# Fitting a minibinder to the loops of kynurenine formamidase

How can a helical protein grip a patch of loops? Loops mix exposed backbone with oily and charged side chains, and a binder must compensate for the water it strips from any polar group. Here the target is kynurenine formamidase from Geobacillus thermodenitrificans, and the binder has 70 residues. All structures and outcomes come from a predictive model, so real binding may differ.

Target sequence: MMNPWIDISQRLDEHIPVWPGDTPFSYRTRWNKAESGSVNVGQITMSTHTGTHIDAPFHFDNEGKRVIDLDLNIYIGPARVIHLSNPKKIGIDELQTIDLHGVTRLLIYTGAWTNRTTFPETIPYIDPPLAPYLKKYGVRLIGIDLPSVDPLTSKQLPAHHELHRCGIHILEGLVLDHVSPGDYELAALPLPLVNADGSPVRAALRKMG

Starting binder: STGAERAELEALKAEAQERARVVRERYYRSEPDPDLDARFERMFHAGVKAARTGERADYEEFLRAVEENE

In silico complex, binder last:
């Protein structure tokens, strides 16, 4: 009847890597059951871009929408998972043989970041001309198994900006090692963070049909 | 390691992270400059290595790379 949901999220614990200089993840019990007599209550501190997360345009554009203003319908619905084999970049040439007909949400497994106890040294990047190419096919969301769509030391963020210009939203830090290529239902709803530049998500896939 | 040695290591980690944050903020505002970009990249990779290993020597190297960018 219904296929199970497949978790494609990174685990959030004190060992999750962050950008050098960014806020480390922490969870601590703020109020424990022994002391309160009732409940355990924790406190989380983290960067909005740690682990599996979405970017709001405000992340790289002061005039861009913040998380609360994003259309939820972007982050739930049919998605296609594709595999690329350790690419140097992700451009039109790399996707030429991929059928993009009817694809609204494209999730890309690169295999470039599989040991998620350390931040990657280098990653493939989205070649900016890929954005208008994907727009032509109606793609509205790109998801990747990398911490960024741009090179890790980029300050101009050309892929972020081109994707945004083309109306394509960004989901980063996916765990896709255990997911075969094909069509799925995606759920990756952001938290309703009013002023935020990004949001952690619990991303999951359900095999379609 | 002793309690004092662990506390010293945690202090070193915290210092390196905070100073790297300041450098990163300034770097994002800077114009393209091959020498600056190269120093930033070395700092970035040193930070990745230090976080991976957790070793005091690597955090000391990371902090030195941060200082080259300050």
């Amino acid at each position: 009847m219904m296929n199970p949901w497949i978790d494609i999220s990174q685990r959030l614990d004190e060992h999750i890597p962050v950008w050098p200089g960014d806020t480390p993840f922490s969870y601590r019990t703020r109020w424990n059951k022994a002391e309160s007599g009732s409940v355990n209550v924790g406190q989380i501190t983290m960067s909005t871009h740690t682990g599996t997360h979405i970017d709001a345009p405000f992340h790289f554009d002061n005039e861009g929408k913040r998380v609360i203003d994003l259309d939820l319908n972007i982050y739930i619905g049919p998605a296609r998972v594709i595999h690329l084999s350790n690419p140097k970049k992700i451009g039109i040439d790399e996707l030429q043989t991929i059928d993009l007909h009817g694809v609204t949400r494209l999730l890309i497994y690169t295999g470039a970041w599989t040991n998620r106890t350390t931040f990657p040294e280098t990653i493939p990047y989205i070649d900016p001309p890929l954005a208008p190419y994907l727009k032509k096919y109606g793609v509205r969301l790109i998801g990747i198994d990398l911490p960024s769509v741009d090179p890790l030391t980029s300050k101009q963020l050309p892929a972020h900006h081109e994707l945004h210009r083309c109306g394509i939203h960004i989901l980063e830090g996916l765990v896709l090692d255990h997911v075969s290529p094909g069509d799925y239902e995606l759920a990756a709803l952001p938290l309703p963070l009013v002023n935020a530049d990004g949001s952690p998500v619990r991303a999951a896939l359900r095999k379609m049909g | 390691s002793t309690g004092a040695e662990r506390a010293e290591l945690e202090a070193l980690k915290a210092e390196a992270q905070e100073r790297a944050r300041v450098v990163r903020e300034r770097y994002y505002r800077s114009e393209p400059d091959p020498d600056l970009d190269a120093r930033f990249e070395r700092m970035f990779h040193a930070g990745v290595k230090a976080a991976r290993t957790g070793e005091r020597a690597d955090y000391e190297e990371f902090l030195r790379a941060v200082e080259e960018n300050e």

Each variant is made from the working design, the best binder so far, and compared with it. Mutations are always in the binder.

## E31D

Problem: The starting binder cannot be placed reliably on the target, so loop residue E31 has no known partners. Suppose E31D shortens it. Would predicted binding be poorer?

Solution: No, it is about as good as before. The placement stays uncertain, and the starting binder remains the working design.

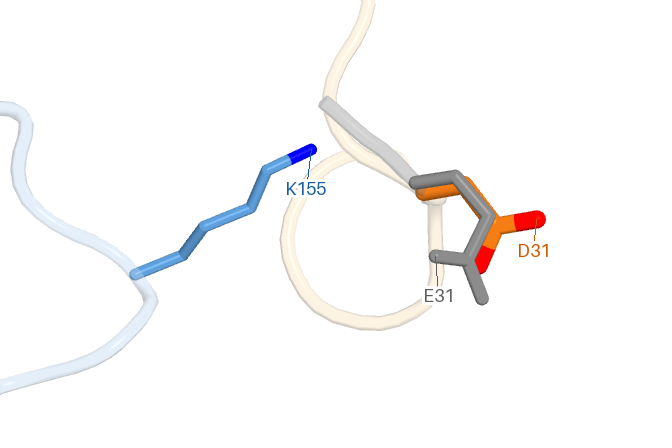
E31D is shown near target K155, with the old side chain gray, the new one orange and the target residue blue. Each close-up shows one of several predicted models, with close polar atoms joined by dashes; the discussion ignores those that don't recur across predictions.

## Y59W

Problem: Y59W enlarges an aromatic residue in helix 3 whose contacts are unknown. Would you keep this variant or drop it?

Solution: Either way, predicted binding hardly shifts. No convincing binding mode emerges, and Y59 stays.

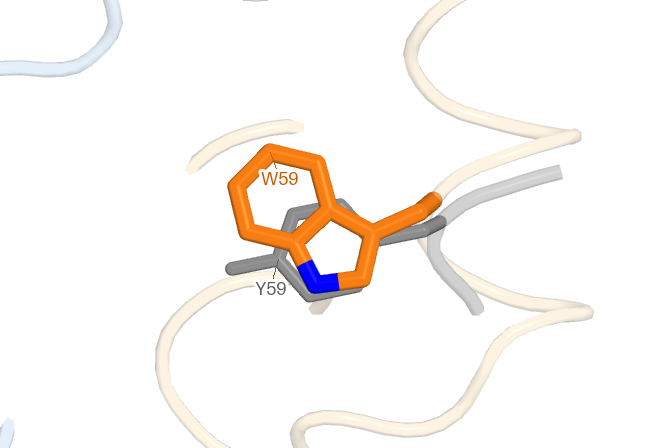
Y59W is shown with no target residue close enough to draw.

## Y28S and F62L

Problem: Y28S in helix 1 and F62L in helix 3 remove aromatic rings with no established contacts. Do they strengthen binding?

Solution: No, predicted binding weakens, and both are dropped. With the complex still uncertain, contacts cannot explain why.

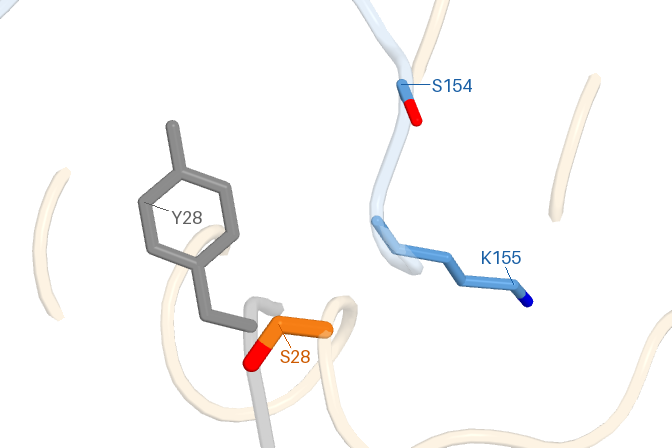
Y28S is shown with target S154 and K155.

## A20F and D35E

Problem: A20F adds a ring to helix 1, and D35E lengthens an acid in helix 2. Neither old residue has known partners. Is this a gain, a loss or neutral?

Solution: A predicted gain, and both carry forward. The binder now has a defined position, with F20 against target P20 and E35 making no lasting contact. Aromatic rings pack well on proline, which suggests a reason, although neither mutation is tested alone.

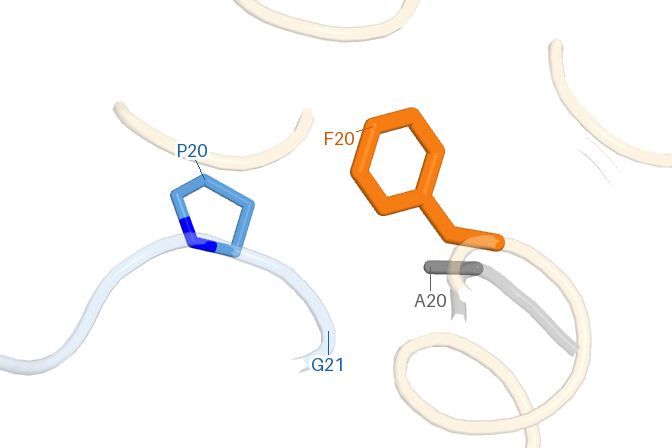
A20F is shown with target P20 and G21.

## R24V

Problem: R24 in helix 1 hydrogen-bonds to the backbone of target P20. How does the R24V variant bind compared with the working design?

Solution: It is predicted to bind more weakly, so R24 stays. The variant loses its defined position, probably because valine has neither arginine's reach nor its side-chain hydrogen-bond donors.

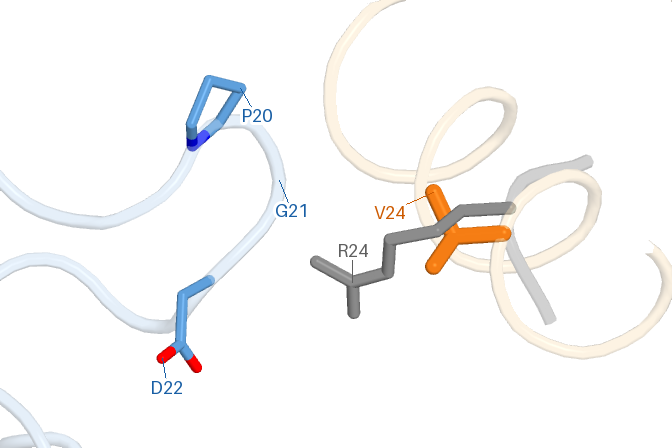
R24V is shown with target P20, G21 and D22.

## Y28D and E55R

Problem: Y28 in helix 1 rests against target K155, while binder loop residue E55 has no consistent partner. Should a variant with Y28D and E55R bind worse?

Solution: No, it is expected to bind better, and both are kept. D28 only grazes target S154 and K155, and R55 makes no lasting contact. Binder R24 trades its bond to target P20 for bonds to the backbone of target L152 and S154. Removing the bulky ring may allow this shift, and an acid may suit the nearby lysine, but the two mutations' effects cannot be separated.

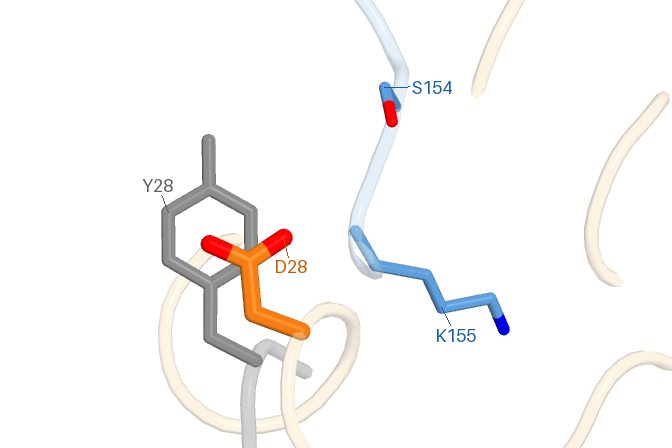
Y28D is shown with target S154 and K155.

## E25Q and L36P

Problem: Neither E25 in helix 1 nor L36 in helix 2 touches the target consistently. Suppose E25Q and L36P are present. Would the binder be poorer?

Solution: Yes, it is predicted to be poorer, and the pair is dropped. Neither new residue engages the target. Contacts form elsewhere with target G21, T153 and Q156, but binder S30 and D37 lose their bonds to target K155, and binder H45 leaves target E121. Proline restricts the backbone and may, in this sequence, displace its neighbors.

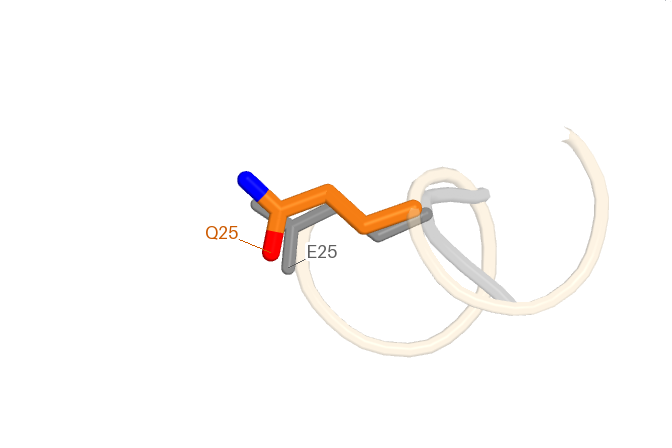
E25Q is shown with no target residue in drawing range.

## E25Q

Problem: E25Q alone removes a charge from helix 1, where E25 has no regular target partner. Would you keep it or drop it?

Solution: Keep it; predicted binding improves. Q25 also lacks a partner, so contacts do not explain the gain. The comparison points to L36P as the liability in the previous variant.

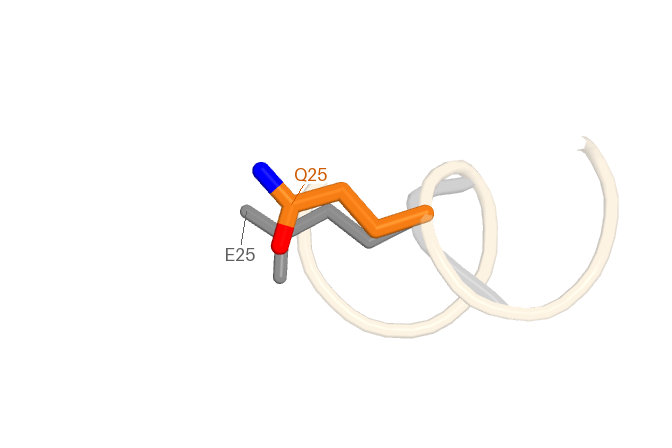
E25Q is shown without target residues, as none lies close enough.

## F20W

Problem: F20 in helix 1 lies against target P20. Does the larger ring of F20W strengthen binding?

Solution: No, predicted binding becomes far weaker, and F20 stays. The binder can no longer be placed reliably. Tryptophan's double ring is probably too bulky for a space that accommodates phenylalanine.

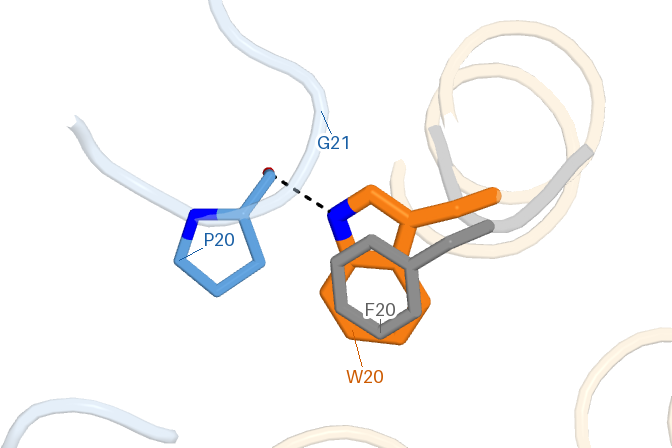
F20W is shown with target P20 and G21.

## R24Y and R52Y

Problem: Binder R24 bonds to the backbone of target L152 and S154. R52 in helix 2 leans on target T118 and forms a salt bridge with target E121. Is R24Y with R52Y a gain, a loss or neutral?

Solution: A large predicted loss, so both arginines stay. No dependable complex emerges. Tyrosine lacks arginine's charge and multiple donors, which likely matters, although the damage cannot be assigned to either position.

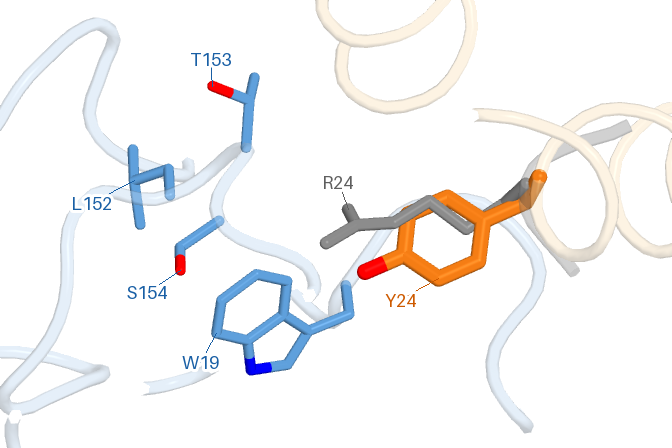
R24Y is shown with target W19, L152, T153 and S154.

## M43T and E61A

Problem: M43 in helix 2 and E61 in helix 3 make no persistent target contacts. How does the variant with M43T and E61A compare with the working design?

Solution: It is predicted to bind more tightly and becomes the working design. Neither new residue engages the target, but binder F44 now meets target F119. A small adjustment of the helices, from either mutation or both, may bring these rings together.

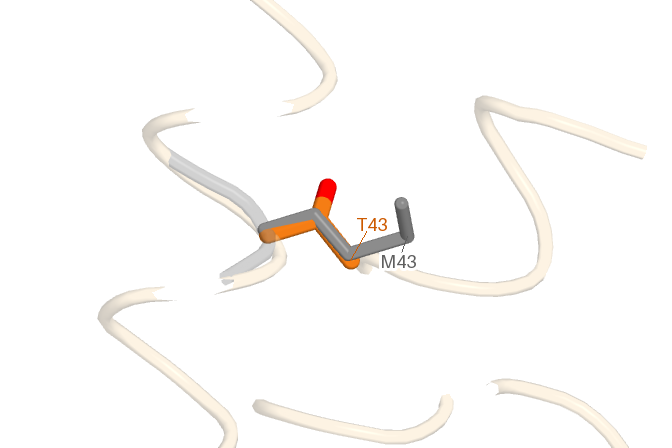
M43T is shown with no target residue near enough to include.

## Q17W and R24K

Problem: In helix 1, Q17 touches target G21 and bonds to its backbone. Binder R24 touches target T153 and bonds to the backbone on either side. Should a variant with Q17W and R24K bind worse?

Solution: Yes, it is expected to bind worse and is dropped. W17 lies against target P20 and G21 without the hydrogen bond, and K24 holds no lasting contact. Among other shifts, binder F44 exchanges target F119 for W19. The lost hydrogen bonds are a plausible cause, since lysine bridges backbone oxygens less readily than arginine, but either mutation could be responsible.

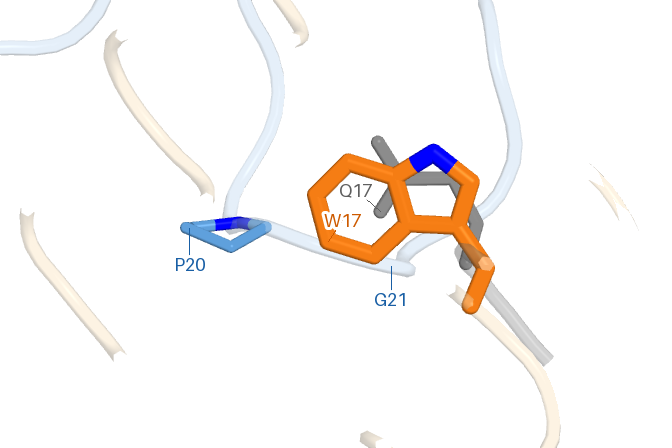
Q17W is shown with target P20 and G21.

## L36P and H45K

Problem: In helix 2, L36 has no regular partner, while H45 rests on target E121. Suppose L36P and H45K are present. Would the binder be poorer?

Solution: No, it is predicted to be slightly better, and both carry forward. P36 makes no lasting contact, and K45 only brushes target E121. Binder V48 now meets that glutamate, while binder Y27 takes over from R24 in packing against target T153 and bonds to its backbone. Lysine's charge may offset a cost of proline, or the changed sequence may tolerate proline better than before.

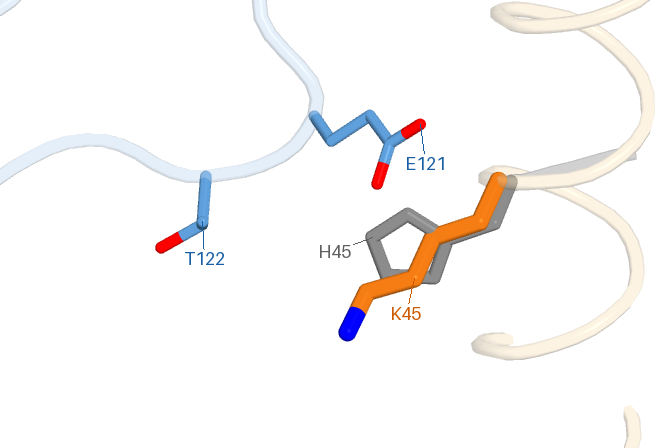
H45K is shown with target E121 and T122.

## P32S

Problem: Binder loop residue P32 just grazes target K155. Would you keep or drop P32S, which introduces a more flexible residue?

Solution: Either way, predicted binding is about the same, so P32 stays. S32 has no consistent partner. Among several rearrangements, target K155 loses a hydrogen bond with binder S30 and gains one with the backbone of binder Y27. Such exchanges may cancel out.

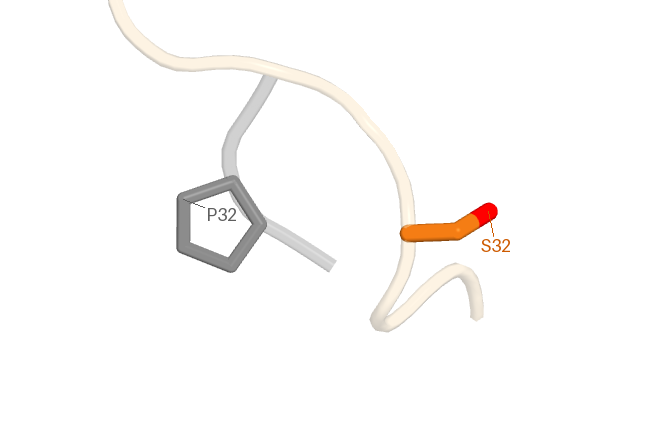
P32S is shown with the old binder laid onto the new pose and no target residue close enough to draw.

## The final design

The best design carries A20F, E25Q, Y28D, D35E, L36P, M43T, H45K, E55R and E61A. It is predicted to bind far better than the start, with moderate confidence in its interface.

Final binder: STGAERAELEALKAEAQERFRVVRQRYDRSEPDPEPDARFERTFKAGVKAARTGRRADYEAFLRAVEENE

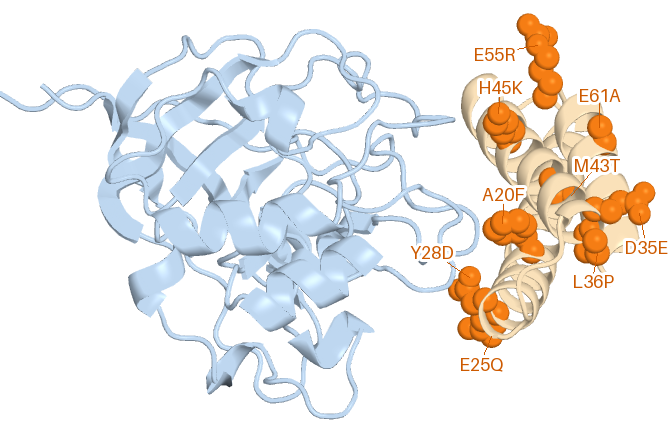
The final complex shows the target in pale blue and the binder in pale orange, with side chains that differ from the start as orange spheres.

## What this target wants

The predictions favor helix 1 side chains that hydrogen-bond to exposed loop backbone: Q17 to target G21, R24 to target L152 and S154, and Y27 to target T153. They also favor well-fitted aromatic rings, with binder F20 on target P20, binder F40 on target T153, and binder F44 among target W19, P20, F119, L152 and T153.

Complementary charges complete the modelled interface. Binder R52 pairs with target E121, and binder D37 pairs with target K155, which also bonds to binder S30 and E31. Positions without direct contacts can matter too, as E25Q shows.

The predictions argue against tryptophan at binder position 20 and against replacing R24, although only valine is tested there alone. Replacing binder Q17 or R52 is suspect on the evidence of paired mutations, and proline at binder position 36 calls for caution, since the outcome varies with the accompanying changes.